# Substitutions in a minibinder against an Acinetobacter DUF7668 protein

The target is a DUF7668 domain-containing protein from Acinetobacter, and the sequence used may be a single domain of it. The site is a face of β-strands bordered by loops and a helical stretch.

Target sequence: MNDNLKSLYDEGPQAIPSIWRNTIFEIVEACKNYDIGSYNQIKGIVSIDTDNFEEIISDINTYGEFLISLPDQTWESSQCIWKGDSCWHVFIDLFTISEGKSDLILFLTVEIDKNNSFSFNVNNFYVP

Starting binder: GKTKEEIKKEFYELYYEFADFAKKNGNAVEELYNKVIELKDYLAENADSFTDEELELIGTSLEYYVYKFVPAQ

The binder is a helical protein of 73 residues that lays its third helix across this site. All structures and binding effects described here are computed predictions, with no laboratory measurement behind them. Each trial makes substitutions in the incumbent, the best binder so far, and is compared with it.

## Trial 1: K23E + Y65E

K23E + Y65E ranks far worse, and the model cannot place the binder reliably. In the incumbent, Lys23 on helix 1 only grazes target Val127, while Tyr65 on helix 3 rests against target Pro128 and hydrogen-bonds to its backbone. Losing the tyrosine is the likelier cause, though this trial cannot separate the two.

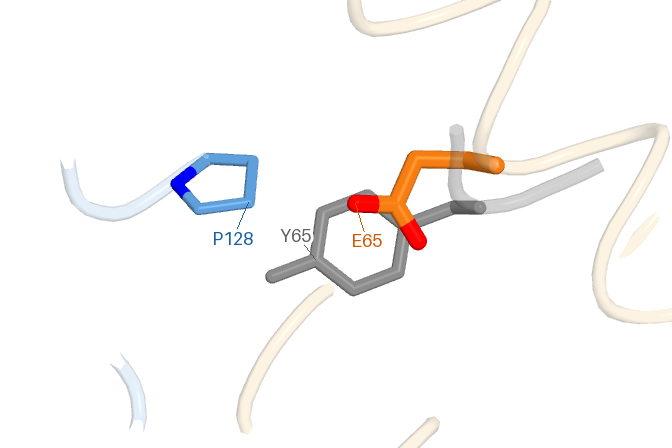
Y65E overlaid on the earlier pose near Pro128, with the old side chain gray, the new one orange and target residues blue. Throughout, dashed lines are the polar contacts of just the one model drawn; the discussion ignores those that don't recur across predictions.

## Trial 2: L57W + E63D

L57W + E63D is predicted to weaken binding greatly, leaving no dependable pose. On helix 3, Leu57 lies against target Tyr126. Glu63 forms a salt bridge with target Lys83, hydrogen-bonds to His89 and touches Ile81 and Phe91. Tryptophan may be too bulky, or aspartate too short to reach.

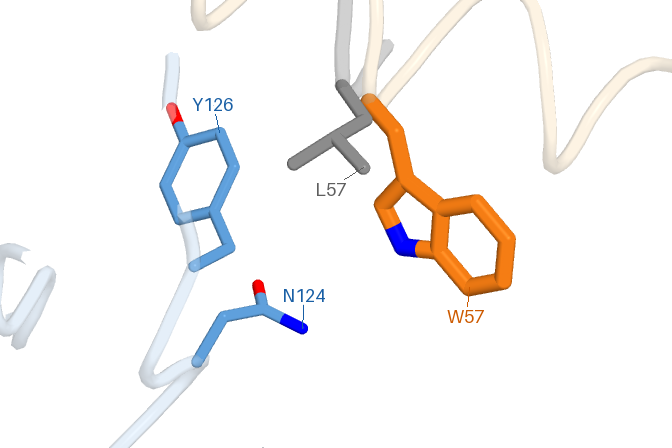
L57W overlaid on the earlier pose, with target Asn124 and Tyr126.

## Trial 3: E63F

With E63F, the binder is less likely to bind, by the model, and its placement becomes uncertain. Phenylalanine could in principle pack against target Ile81 and Phe91, but it cannot replace glutamate's bonds to Lys83 and His89. Those polar contacts appear to matter more than added hydrophobic surface.

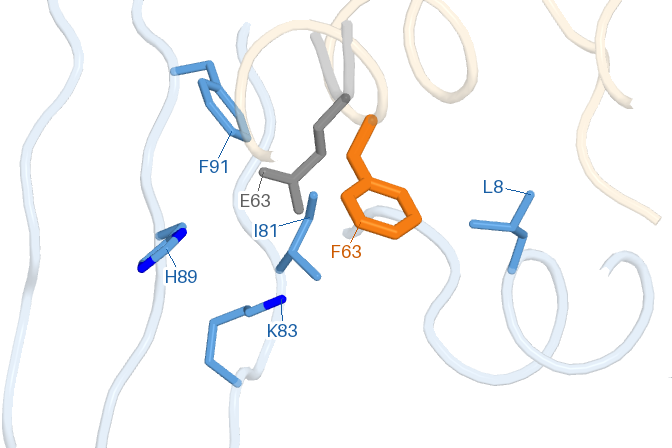
E63F with target Ile81, Lys83, His89 and Phe91.

## Trial 4: L57I + Y64S

L57I + Y64S ranks far worse and yields no reliable complex. Isoleucine is a modest change to the side chain facing target Tyr126. Serine, however, removes the Tyr64 ring, which covers target Phe91, Ile105 and Pro128 from the middle of helix 3, making it the stronger suspect.

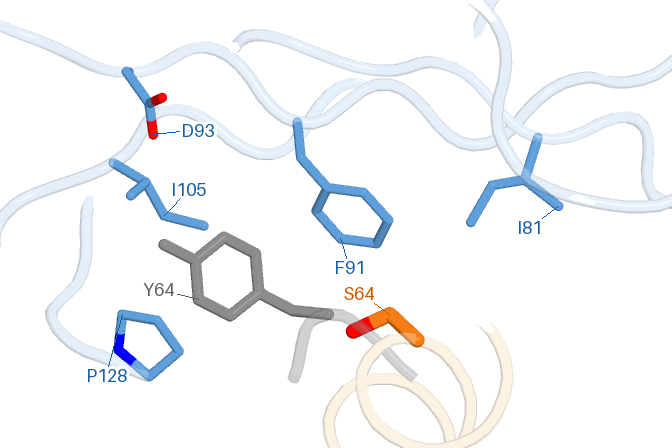
Y64S overlaid on the earlier pose, with target Phe91, Ile105 and Pro128.

## Trial 5: E63W + K68D

E63W + K68D makes the design far less likely to bind, by the model, with no settled pose. Tryptophan gives up the polar bonds of Glu63. Lys68, further along helix 3, pairs with target Asp93 and hydrogen-bonds to the Ser77 backbone, despite lying near positively charged Lys101. Aspartate would probably repel Asp93, so either substitution could be responsible.

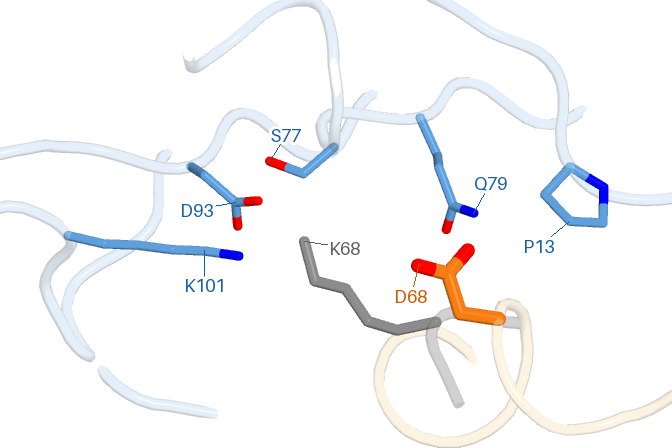
K68D overlaid on the earlier pose, with target Ser77, Asp93 and Lys101.

## Trial 6: E17K + D20E + T60I

E17K + D20E + T60I is predicted to strengthen binding and becomes the incumbent. Positions 17 and 20, on helix 1, have no lasting target contact before or after. On helix 3, Ile60 meets target Phe91 and Phe107 just as threonine does. A fully nonpolar side chain plausibly suits those rings better, but its contribution is not isolated.

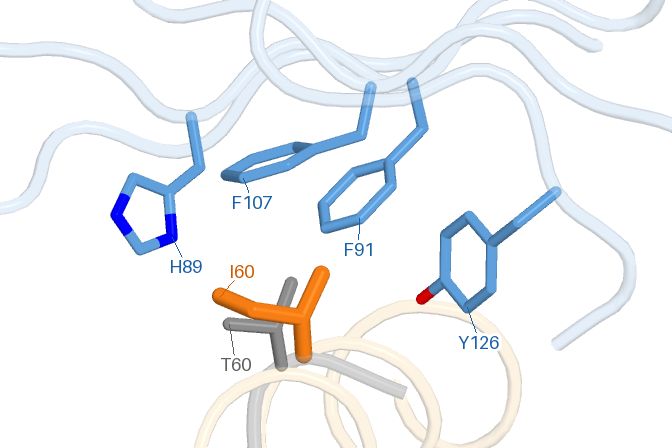
T60I with target His89, Phe91, Phe107 and Tyr126.

## Trial 7: A72S

A72S ranks about the same and is not kept. Ala72, at the end of helix 3, brushes target Pro13 and Gln79. Serine sits against Pro13 and hydrogen-bonds to its backbone. At this edge of the site, the new bond may merely replace one with water.

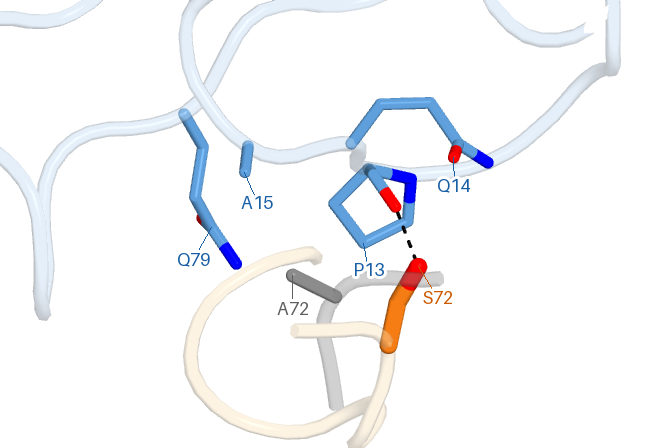
A72S with target Pro13, Gln14, Ala15 and Gln79.

## Trial 8: Y65E

Y65E alone is predicted to weaken binding sharply, and the pose is no longer trustworthy. Tyr65 supplies both ring packing and a hydrogen bond to target Pro128. That proline ends the modelled chain, so glutamate may also be repelled by its terminal carboxylate. This substitution could account for trial 1 by itself.

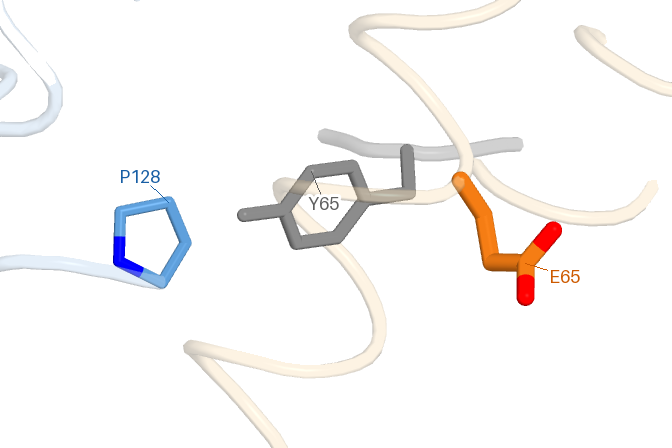
Y65E overlaid on the earlier pose, beside target Pro128.

## Trial 9: L57K + I60R + E63R

L57K + I60R + E63R ranks far worse, without a credible docked position. The incumbent has Leu57 against target Asn124 and Tyr126, Ile60 against Phe91 and Phe107, and Glu63 paired with Lys83. The variant would put charges on aromatic surface and an arginine beside that lysine, and any of these could hurt.

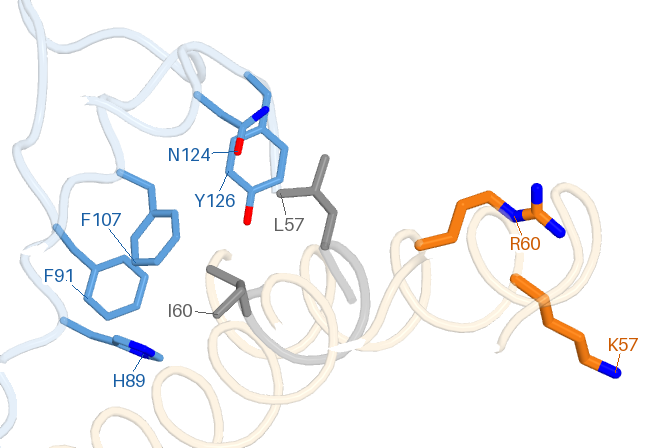
L57K + I60R overlaid on the earlier pose, with target Phe91, Phe107, Asn124 and Tyr126.

## Trial 10: L57I + A72L

L57I + A72L leaves predicted binding essentially unchanged, so the incumbent stays. Ile57 loses target Asn124 and only skims Tyr126, while Leu72 extends alanine's light touch into packing with target Pro13, Gln14, Ser77 and Gln79. Binder Lys23 also gains a salt bridge to target Asp103. Gains and losses may cancel, but the tolerance of Ile57 here points further to Y64S in trial 4.

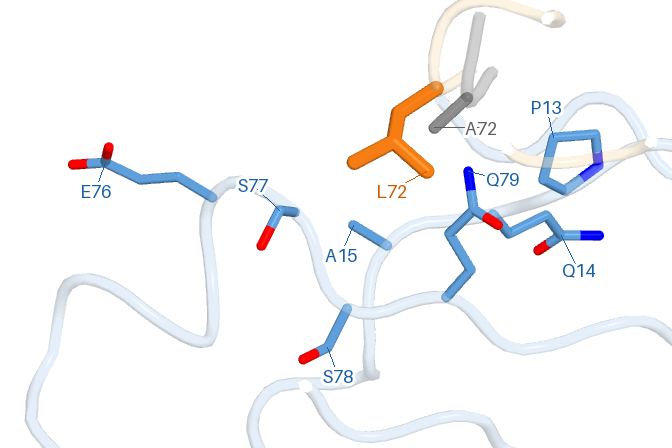
A72L with target Pro13, Gln14, Ser77 and Gln79.

## Trial 11: A19L + K24E

A19L + K24E ranks better, and both substitutions carry forward. These helix 1 positions stay clear of the target in both designs, so contacts do not explain the gain. An effect on the binder's own fold or charge is possible.

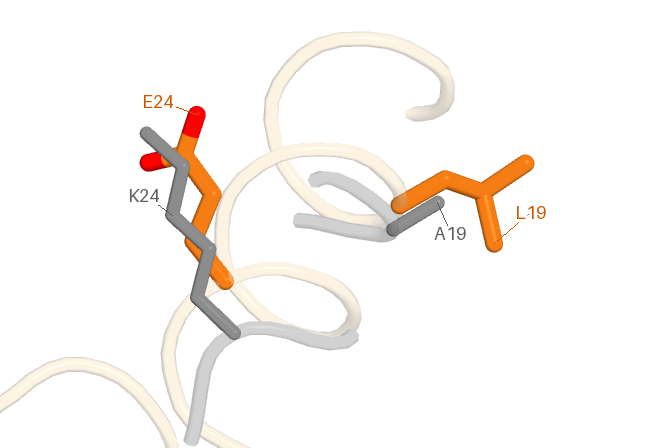
A19L + K24E, with no target residue near enough to draw.

## Trial 12: Y67H

Y67H is less likely to bind, by the model, and is dropped. Like tyrosine, histidine at this helix 3 position lies against target Pro13 and Ile81 and retains a backbone hydrogen bond with Gln79. Binder Glu63 even gains packing with target His89. The contacts reveal no loss, though a smaller, more polar ring may cover this nonpolar patch less well.

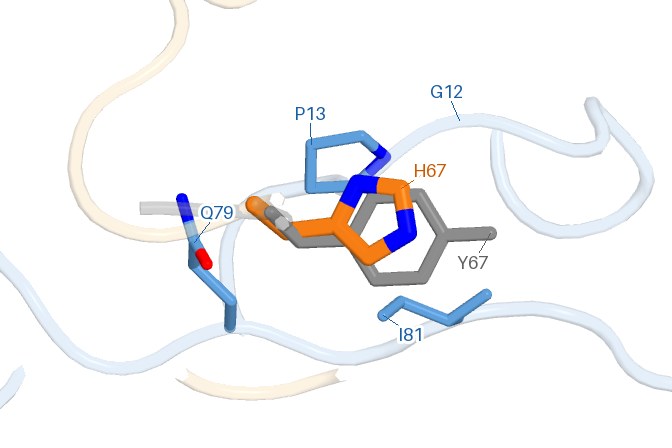
Y67H with target Gly12, Pro13, Gln79 and Ile81.

## Trial 13: E63D + Y64K

E63D + Y64K ranks far worse, and no convincing pose emerges. Aspartate shortens the reach toward target Lys83 and His89. In the incumbent, Tyr64 hydrogen-bonds to target Asp93 as well as covering Phe91, Ile105 and Pro128. Lysine might pair with Asp93 but lacks the broad ring. The two effects cannot be told apart.

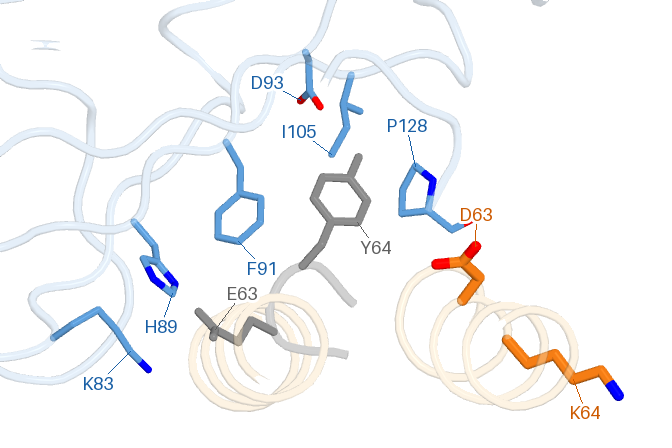
E63D + Y64K overlaid on the earlier pose, with target Lys83, His89, Phe91 and Asp93.

## Trial 14: K68M

K68M is predicted to weaken binding greatly. Methionine holds no steady contact, giving up lysine's bonds to target Asp93 and Ser77, and binder Tyr67 loses its backbone bond with target Gln79. Because the two side chains are similar in size, the charged amine seems to be what counts, outweighing any repulsion from target Lys101.

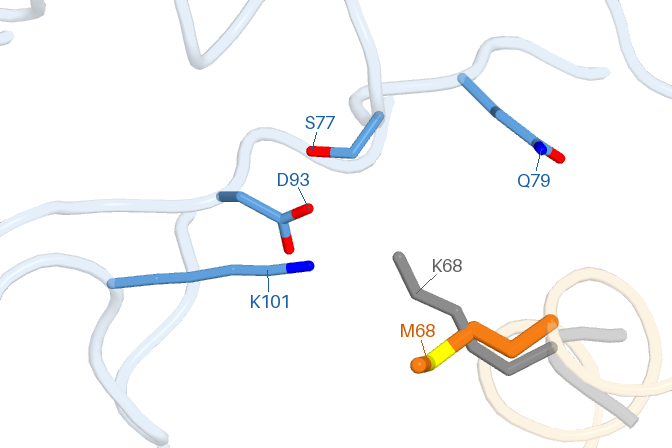
K68M with target Ser77, Gln79, Asp93 and Lys101.

## Trial 15: P71R

P71R is more likely to bind, by the model, and joins the incumbent. Near the end of helix 3, proline scarcely reaches target Pro13, whereas arginine lies along Pro13 and Ala15 and hydrogen-bonds to the Ser78 backbone. Target Gln79 trades its backbone bond with binder Tyr67 for one with Tyr64 and gains packing from Lys68. Arginine's reach probably helps, and removing proline may also steady the helix.

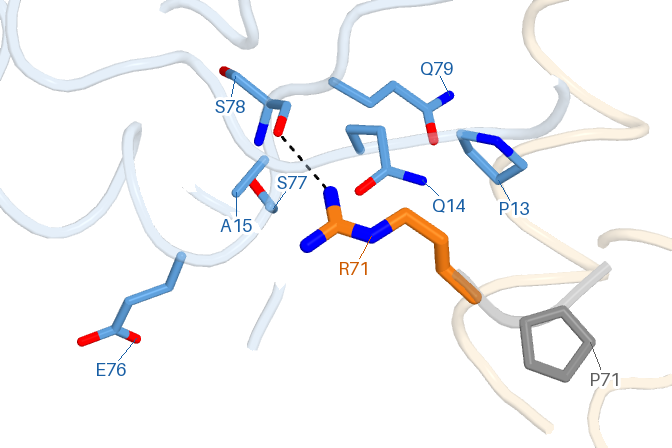
P71R with target Pro13, Ala15, Ser78 and Gln79.

## Trial 16: A22V + E30I + E53D

A22V + E30I + E53D ranks level with the incumbent and is set aside. These positions, on helices 1, 2 and 3 respectively, do not engage the target before or after. The backbone bond between binder Tyr64 and target Gln79 disappears at no evident cost.

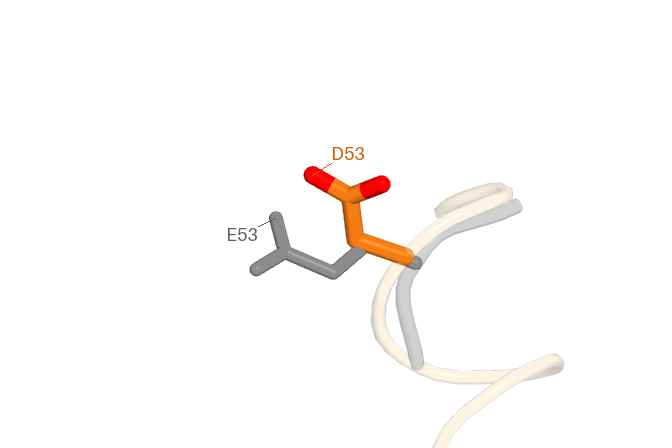
E53D, with no target residue within drawing range.

## Trial 17: E13D + V29S

E13D + V29S ranks far worse. Neither position 13 on helix 1 nor position 29 in a loop has a steady target contact in either design. Target Gln79 loses its links to binder Tyr64 and Lys68, while binder Glu63 gains packing with target His89. These shifts hardly explain so large a drop, which may instead reflect a disturbed binder fold.

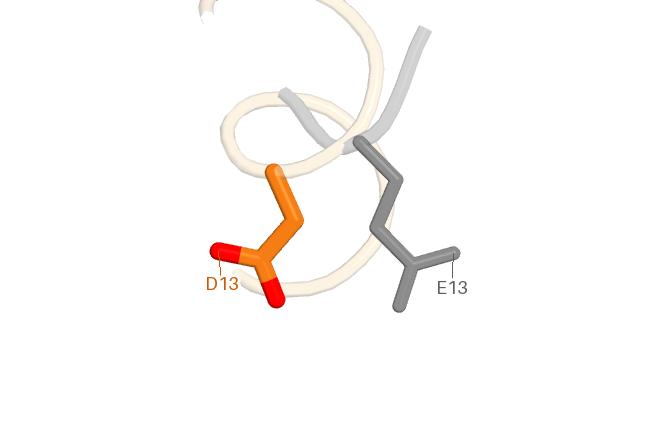
E13D, with the old binder overlaid on the new pose and no target residue nearby.

## Trial 18: L55M

L55M has little predicted effect on binding and is not adopted. Although it lies on helix 3, position 55 makes no regular target contact with either of these similar hydrophobic side chains.

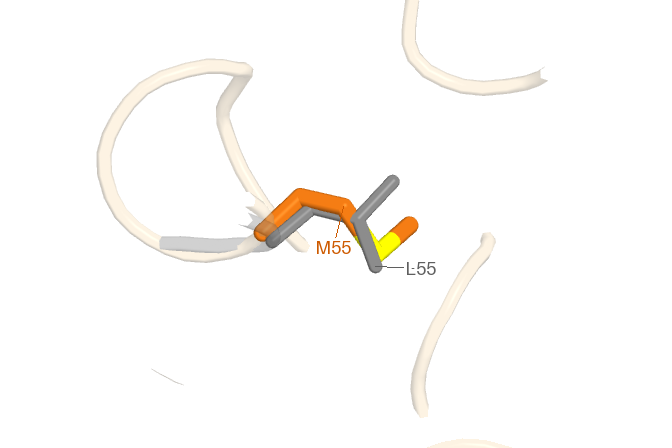
L55M, with no target residue close enough to show.

## Trial 19: K23E

K23E ranks about the same, and the incumbent stands. Neither lysine nor glutamate at this helix 1 position holds on to the target, though binder Lys17 picks up a contact with target Leu8. This supports Y65E as the cause in trial 1, albeit in a different background.

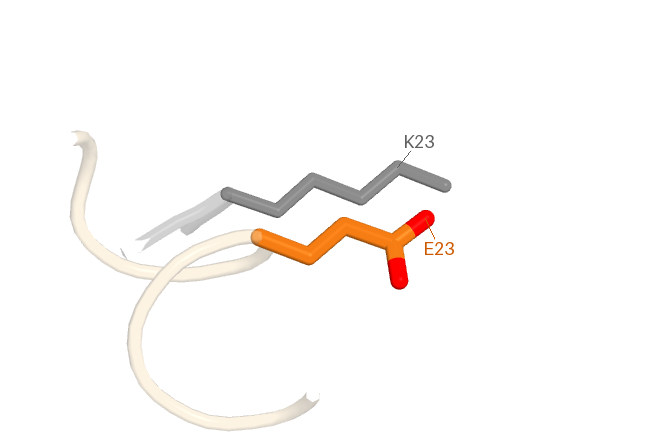
K23E, with no target residue in range.

## The best design

The best design is the one from trial 15. It carries E17K + A19L + D20E + K24E + T60I + P71R and ranks far better than the start, with a confidently predicted interface.

Final binder: GKTKEEIKKEFYELYYKFLEFAKENGNAVEELYNKVIELKDYLAENADSFTDEELELIGISLEYYVYKFVRAQ

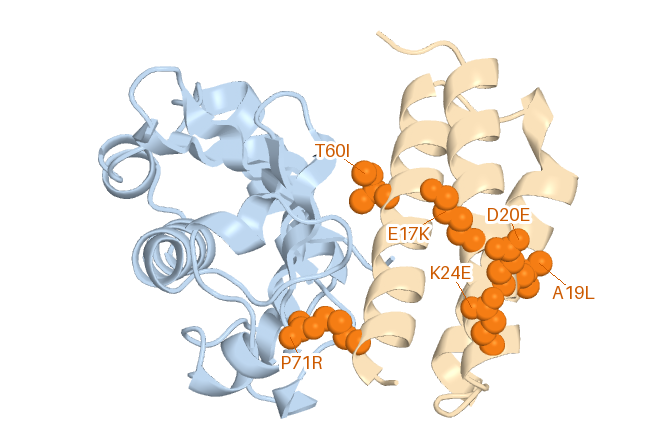
The final complex, with the target pale blue, the binder pale orange and side chains that differ from the start as orange spheres.

## What the predictions favor against this target

The predictions favor a helix that covers the target's nonpolar strand surface, anchored by matching charges. In the best design, binder Leu57 meets target Asn124 and Tyr126, Ile60 meets Phe91 and Phe107, and Ser61 hydrogen-bonds to Tyr126. Tyrosines suit binder positions 64, 65 and 67, where together they cover target Phe91, Ile105, Pro128, Pro13 and Ile81. Single substitutions support this at 65 and 67, while the evidence at 57, 60 and 64 comes from combinations, and 61 is untested.

The favored anchors are binder Glu63 for target Lys83 and His89, and binder Lys68 for target Asp93 and Ser77. Binder Arg71 extends the interface to target Pro13, Ala15 and Ser78, while extra contacts from position 72 bring no clear predicted gain.

The model argues against removing or reversing the anchor charges, shrinking the tyrosines or putting charges on the nonpolar patch. Positions away from the interface also need care, since changes there can move predicted binding in either direction.